# Varying a nanobody against a NIPSNAP domain-containing protein

Our target is a NIPSNAP domain-containing protein from Actinomycetes: MVAASFGTMTFSETSPEPFSEFETVVELRRYTLHPGRRDELIELFEREFVEPQEAAGAHLFGLFRSRASPDEFVWLRGFRSMAERKAALEEFYFGPVWKEHRSAANETMIDSDNVLLLRPLRRGLASPPPGAGLHVTISPGAPPPDSVFAAFETEPSANTFPQLPVRTDGPFSVWFSRVASPGSFELVPTSRSLIR

Our starting binder is a nanobody of 120 residues: QLQLVESGGGLVQPGGSLRLSCEASGFRVRSSTMAWYRQAPGKQRELVAFIQSFGRSNYADSVKGRFTISRDNAKNTVYLQMNSLRPEDTAIYYCAKLLPDAIMEPTVYWGKGTPVTVSS

Co-folded model of the target and the binder:
């Protein structure tokens, strides 16, 4: 067996990667919760919504609290393609888990439609390096720095699941890093986040 | 907590214009999907127009070209400019904040409504 190790990254046969080379579409979702209700949503989300979404074909690779915005839950959902995104969203949201828990989830939320529809840049598919600190930058004009461990740009395709809106005020570049960039904000991984 | 207060309704002649206002508190209209609905007597409440968070406006076919939804983020207010009004536009108009839901009907936070009457 040949282990793929180059630079500081090491791959394992059994370890899941936060970012897969199979995802071509990613959503960056930023929910605003009612004051004091963010952890209530996170508990419900991690208990009920992770496995059914992954069974439907979504990849949930980032779940975060915003450090600067105490009522904001930030999360990443990936799909193999725009077509697979539509199919996965239909299976999950028209399925029994969402029907059972949608009222409880929605009661915690003020806003859930701050959503960027993104596609990964090739160099943005690396695993996070070891270390502390996690920051995201959303930029309307600047390209990602060369040293970031994940980078994305606006997916220009039309939204094929319009029941859940996405932002159209782009384009944006979005990147994740261990050190702050100008305009970044810090993310604190939840217990089930793959990106840490 | 969340409040929506409509104003600007009234009596107007056919072909006239009105501008409805919806002042929001407890959240920011800039980052919300906001809508106008209307309900004529004896009819179901129907969507008239919506403006997406950070984005585009959409209209019912019956009002397209005559009505314009817009927002003023500094005043935290959404507007419905209604031109070329017709008697069939007579209704109570409701401002709404929509929380999206993949099951066809979003969760809706309603205002109290403002009546509009279009008659000779």
């Amino acid at each position: 067996m040949v282990a793929a190790s180059f630079g500081t990254m090491t791959f394992s046969e059994t370890s899941p990667e936060p970012f897969s080379e199979f995802e071509t579409v990613v959503e960056l979702r930023r929910y605003t919760l009612h004051p004091g209700r963010r952890d209530e949503l996170i508990e419900l989300f991690e208990r009920e919504f992770v496995e059914p979404q992954e069974a439907a074909g979504a990849h949930l690779f980032g779940l975060f609290r915003s450090r600067a915005s105490p009522d904001e839950f930030v999360w990443l959902r990936g799909f193999r393609s725009m077509a697979e995104r539509k199919a996965a969203l239909e299976e999950f949201y028209f399925g029994p888990v969402w029907k059972e828990h949608r009222s409880a989830a929605n009661e915690t939320m003020i806003d859930s439609d701050n959503v960027l529809l993104l596609r990964p840049l090739r160099r943005g598919l690396a695993s996070p390096p070891p270390g502390a600190g996690l920051h995201v930058t959303i930029s309307p004009g600047a390209p990602p720095p060369d040293s970031v461990f994940a980078a994305f740009e606006t997916e220009p395709s039309a939204n094929t699941f319009p029941q859940l809106p996405v932002r159209t005020d782009g384009p944006f570049s979005v990147w994740f890093s261990r050190v702050a960039s100008p305009g970044s904000f810090e993310l604190v991984p939840t217990s089930r986040s793959l990106i840490r | 907590q969340l409040q929506l207060v409509e104003s600007g309704g009234g009596l107007v002649q056919p072909g006239g214009s009105l501008r409805l206002s919806c002042e929001a508190s407890g959240f920011r209209v800039r980052s919300s999907t906001m809508a106008w609905y209307r309900q004529a007597p004896g009819k179901q409440r129907e969507l008239v127009a919506f403006i997406q968070s950070f984005g585009r406006s959409n209209y019912a076919d019956s009002v397209k070209g005559r009505f314009t939804i817009s927002r003023d983020n500094a005043k935290n207010t959404v507007y419905l400019q209604m031109n070329s009004l017709r008697p069939e536009d007579t209704a109570i108009y409701y401002c709404a904040k929509l929380l999206p839901d993949a099951i066809m009907e979003p969760t809706v936070y309603w205002g109290k409504g403002t009546p509009v009457t279009v008659s000779s």

Every structure and outcome here is a computational prediction, and none comes from an assay. Numbering runs sequentially along each chain, with no antibody scheme.

Let us look at the site. Target helices offer aromatic Y93, F94 and W98 alongside basic K99 and R102, and the nanobody's CDR3 loop lies against them. Target loops present acidic D111 and D113, which hydrogen-bond to CDR1, and a patch around N114 and R167, which meets CDR2. We make each variant from the best design so far, which we call the baseline.

## 1. M104G

Upon M104G, the complex is predicted to form far less readily. This CDR3 methionine has no steady contact with the target, yet with glycine the binder cannot be placed reliably. The contacts do not explain it, though glycine may loosen the loop.

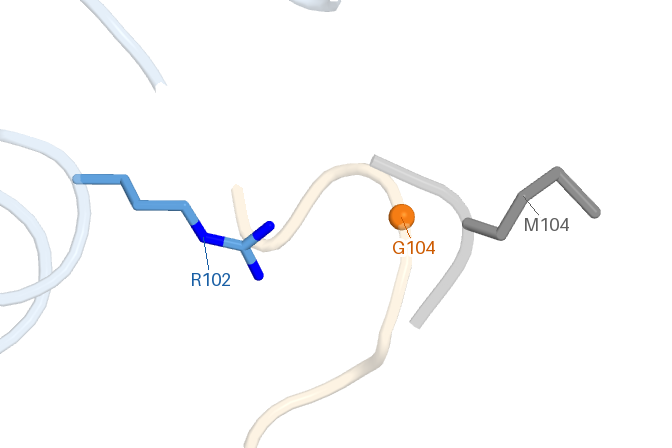
M104G near target R102, with the old side chain in gray, the new in orange and the target's residues in blue. Each close-up shows one of several predicted models, with close polar atoms joined by dashes; the text goes by what most predictions agree on, which may be fewer bonds.

## 2. Y109S

In the Y109S variant, predicted recognition of the target is far poorer. The tyrosine, at the end of CDR3, only grazes target H34 and M109, but serine leaves no dependable binding pose. Perhaps the ring supports the loop itself.

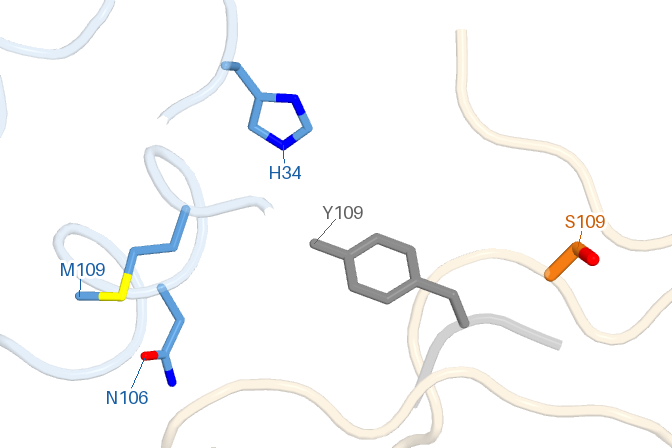
Y109S laid onto the baseline pose, with target H34, N106 and M109.

## 3. S53G

The expected effect of S53G on affinity is beneficial. This CDR2 serine brushes target D113, and glycine brushes both D113 and R167. Binder T33 loses its backbone hydrogen bond to target D113, and binder P100 its packing there, so the gain may instead reflect a more comfortable CDR2 turn. We carry G53 forward.

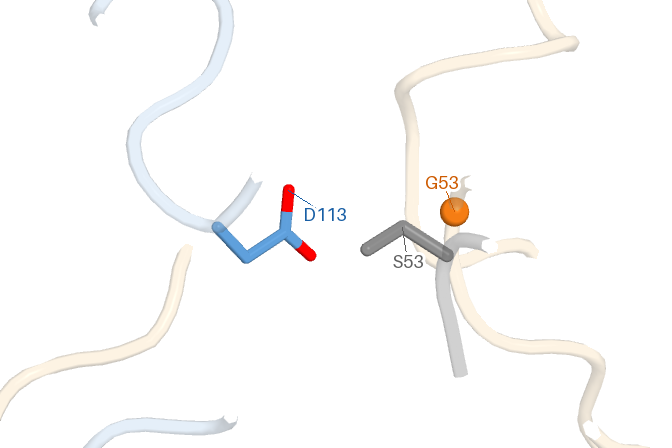
S53G beside target D113.

## 4. I103V/Y109W

Now we pair I103V/Y109W in CDR3, and the binder's modelled hold on the target is tighter. Isoleucine lies against target F94, W98, K99 and R102, whereas the smaller valine keeps only F94. Tryptophan, like tyrosine, makes light contact with target M109, and it also grazes H34. Elsewhere, binder L2 gains packing with target I110, and binder P100 regains target D113. We cannot separate the two changes, and both enter the baseline.

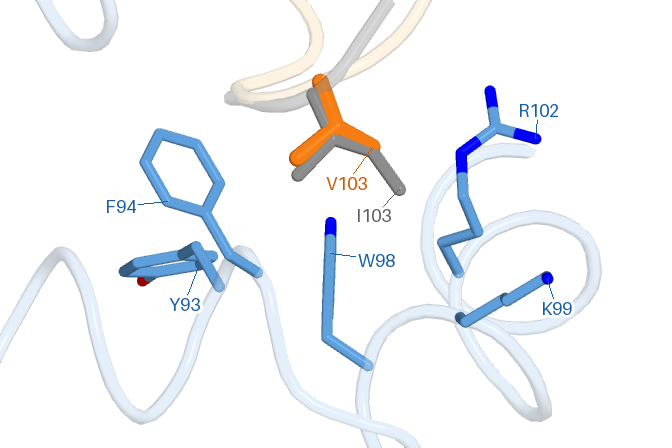
I103V among target Y93, F94, W98, K99 and R102.

## 5. D101Y

With D101Y, the predicted association deteriorates sharply. This CDR3 aspartate forms a salt bridge with target R102 and a hydrogen bond with target N106. Tyrosine gives no trustworthy pose, plausibly because a bulky neutral ring cannot replace a compact negative charge.

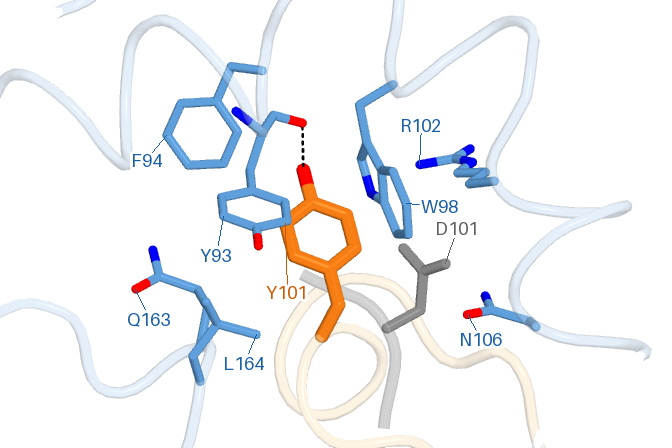
D101Y with nearby target residues, including W98, R102 and N106.

## 6. S32A

Taken alone, S32A is expected to bind far less tightly than the baseline. The CDR1 serine hydrogen-bonds to target D111, and with alanine the binder finds no clear placement. Since alanine lacks only the hydroxyl, that bond probably matters.

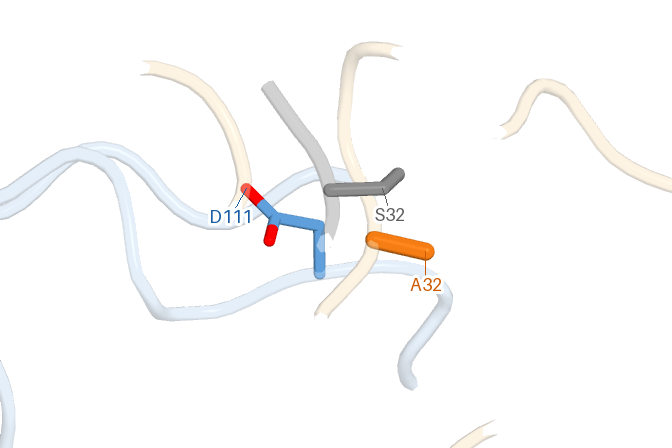
S32A beside target D111.

## 7. F54V/V103M

Upon F54V/V103M, the modelled complex forms far less readily. In the baseline, CDR2's F54 rests against target N114 and R167, and CDR3's V103 against target F94. The variant has no reliable pose, and the lost ring, the longer methionine or both could be responsible.

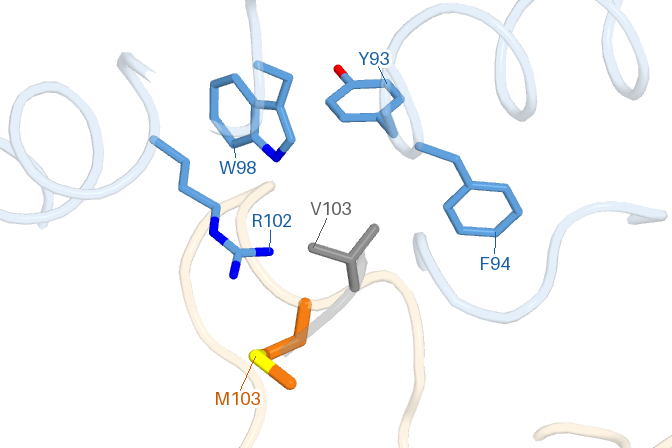
V103M among target Y93, F94, W98 and R102.

## 8. V103S

In the V103S variant, computed recognition is better. Serine keeps valine's contact with target F94 and adds a hydrogen bond to target W98. Binder D101 also gains packing and a hydrogen bond with that tryptophan. This aromatic patch apparently welcomes polar partners, and S103 joins the baseline.

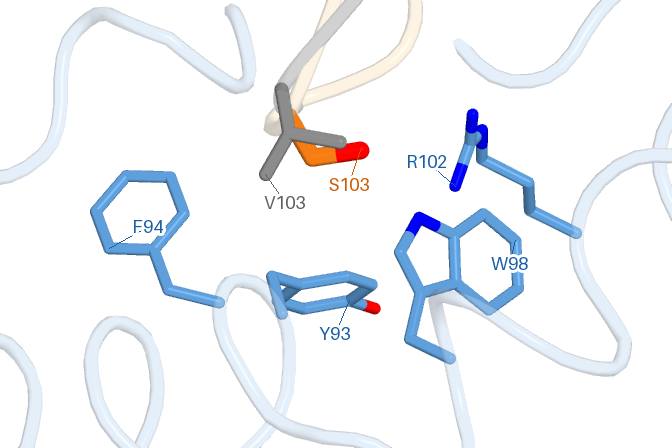
V103S among target Y93, F94, W98 and R102.

## 9. S103Y/M104G

The predicted effect of S103Y/M104G on affinity is beneficial. Tyrosine gives up serine's contact with target F94 and its bond to W98, but lies against target W98, K99 and R102 and hydrogen-bonds to K99. Such a ring suits both aromatic neighbours and long basic side chains. Glycine only skims target R102, where methionine was packed, while binder T33 and G53 gain backbone hydrogen bonds to target D113.

Recall that M104G alone fares badly in the starting design. Its effect may depend on its neighbours, but we cannot credit either change separately. We keep both.

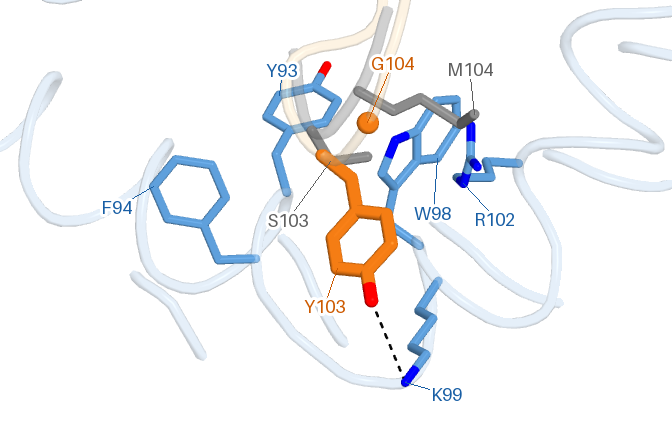
S103Y/M104G with target Y93, F94, W98, K99 and R102.

## 10. F54N

The change is F54N, and the binder's predicted hold is far looser. In CDR2, phenylalanine covers target N114 and R167 while its backbone hydrogen-bonds to that of target T168. Asparagine yields no convincing pose, suggesting that a small amide cannot replace the broad ring.

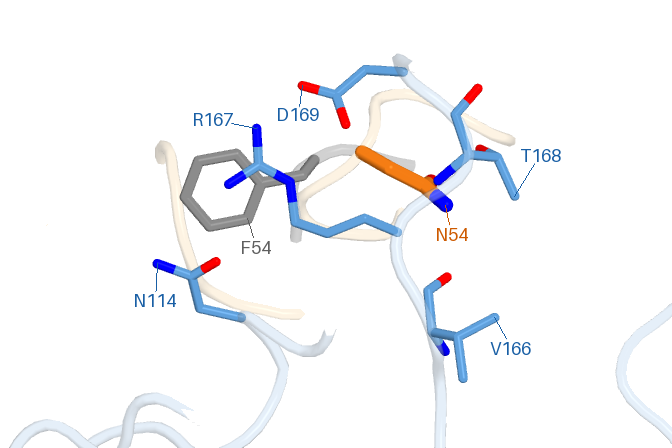
F54N laid onto the baseline pose, with target N114, R167, T168 and D169.

## 11. E105D

With E105D, the computed association deteriorates greatly. This CDR3 glutamate hardly reaches target R102. Aspartate keeps the charge and is just one carbon shorter, yet the pose becomes uncertain. The contacts offer no explanation.

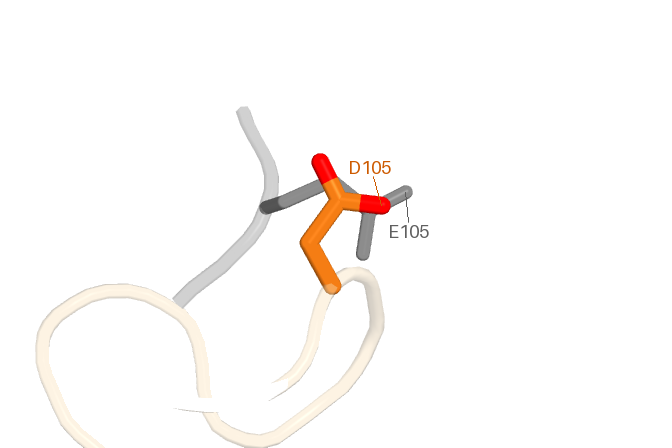
E105D laid onto the baseline pose, with no target residue close enough to draw.

## 12. S32N/R56S

The S32N/R56S variant is expected to bind far less tightly than the baseline. It replaces both the CDR1 hydroxyl that bonds to target D111 and the CDR2 arginine that leans on target T168, and no dependable pose remains. S32A makes us suspect position 32, but R56S may contribute too.

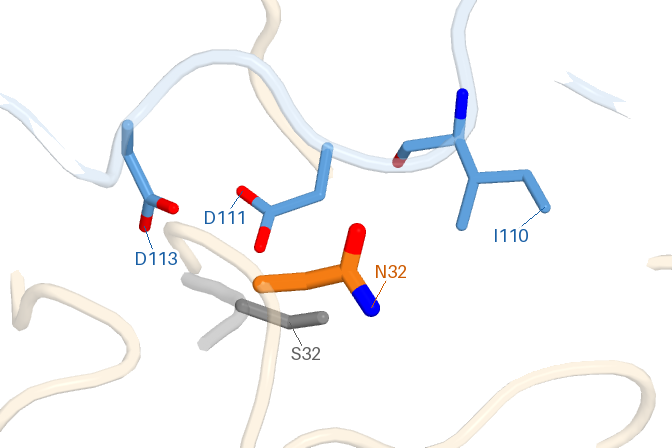
S32N with target I110, D111 and D113.

## 13. S31Y

Upon S31Y, the complex is predicted to form less readily. In CDR1, serine's hydrogen bond to target D111 gives way to tyrosine packing. Binder P100 gains contact with target D113, but binder G53 and F54 lose their backbone bonds, and binder Y103 loses target W98. The larger residue may nudge the whole binder out of position.

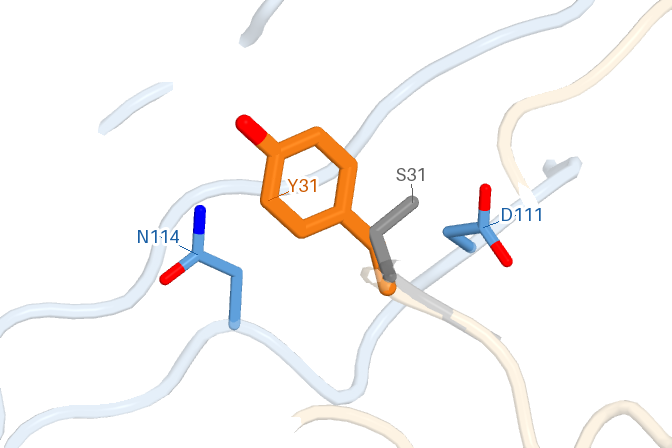
S31Y beside target D111 and N114.

## 14. F54L

In the F54L variant, modelled recognition is far poorer. Leucine keeps this CDR2 position hydrophobic, yet it too gives no reliable pose. We infer that target N114 and R167 prefer a flat aromatic face, against which amide and guanidinium groups can stack.

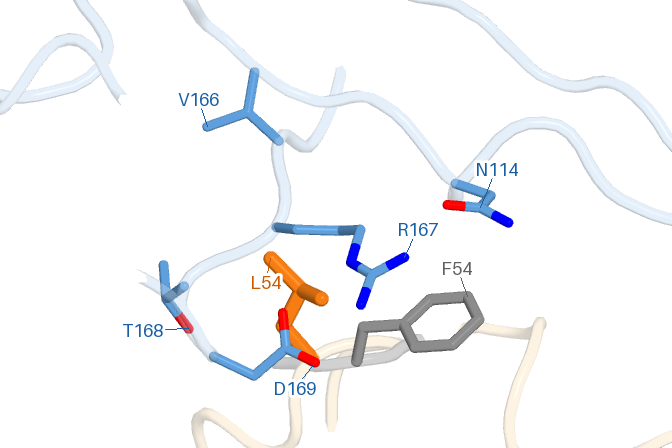
F54L laid onto the baseline pose, with target N114, R167, T168 and D169.

## 15. Q52V/Y103S

The expected effect of Q52V/Y103S on affinity is strongly detrimental. In CDR2, valine retains glutamine's packing with target P165. In CDR3, serine merely brushes target F94 and R102, losing tyrosine's broad contact and its bond to target K99. Binder G53 also loses its bond to target D113, and binder R56 its contact with target T168. Notice that serine does not recover its earlier bond to target W98. That may matter, though neither change is isolated here.

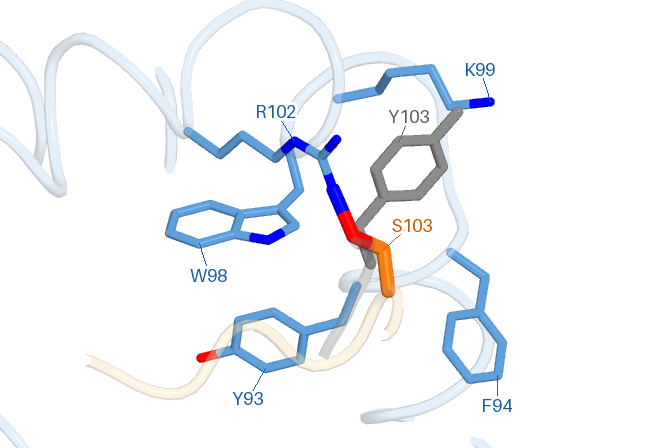
Y103S among target Y93, F94, W98, K99 and R102.

## 16. P100Y

The change is P100Y, and the binder's computed hold is far looser. This CDR3 proline sits against target P165, whereas tyrosine only grazes target S112 and Q163. Binder D101 gains contacts, but binder T33, G53 and F54 all lose backbone hydrogen bonds to the target. Proline's compact, rigid ring may help keep all three loops seated.

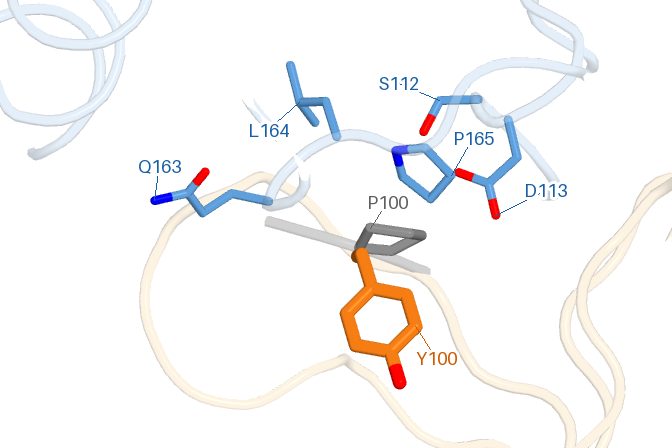
P100Y with target S112, D113, Q163, L164 and P165.

## What this target wants from a binder

The best design is variant 9, which carries S53G/I103Y/M104G/Y109W. It is predicted to bind far better than the start, and its interface is modelled with confidence.

Here is its sequence: QLQLVESGGGLVQPGGSLRLSCEASGFRVRSSTMAWYRQAPGKQRELVAFIQGFGRSNYADSVKGRFTISRDNAKNTVYLQMNSLRPEDTAIYYCAKLLPDAYGEPTVWWGKGTPVTVSS

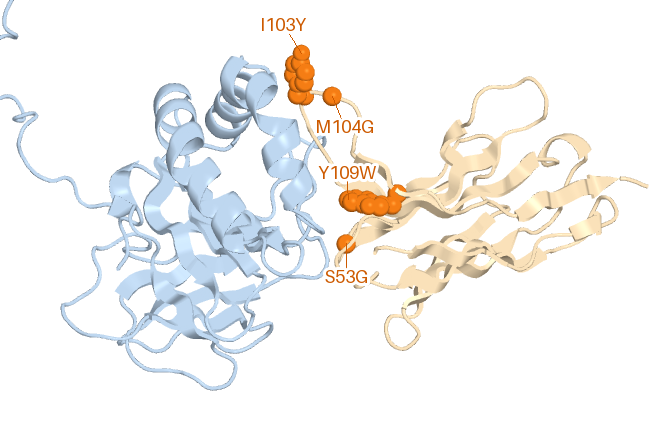
The final complex, with the target pale blue, the binder pale orange and the side chains that differ from the start as orange spheres.

At target D111 and D113, the predictions favor small hydroxyl side chains at binder positions 31, 32 and 33, with binder K97 supplying a salt bridge to target D111. In CDR2, they favor glycine at 53 and aromatic phenylalanine at 54, facing target N114 and R167.

In CDR3, they favor proline at 100 against target P165, aspartate at 101 against target R102, and tyrosine at 103, accompanied by glycine at 104, against target W98 and K99. Binder L99 and A102 provide nonpolar packing, though we never vary them.

The predictions argue against adding bulk at binder positions 31 or 100, removing the hydroxyl at 32, trading the charge at 101 for a ring, or giving up the ring at 54. They also favor keeping glutamate at 105 and an aromatic residue at 109, so we should not assume that a residue with little target contact is free to change.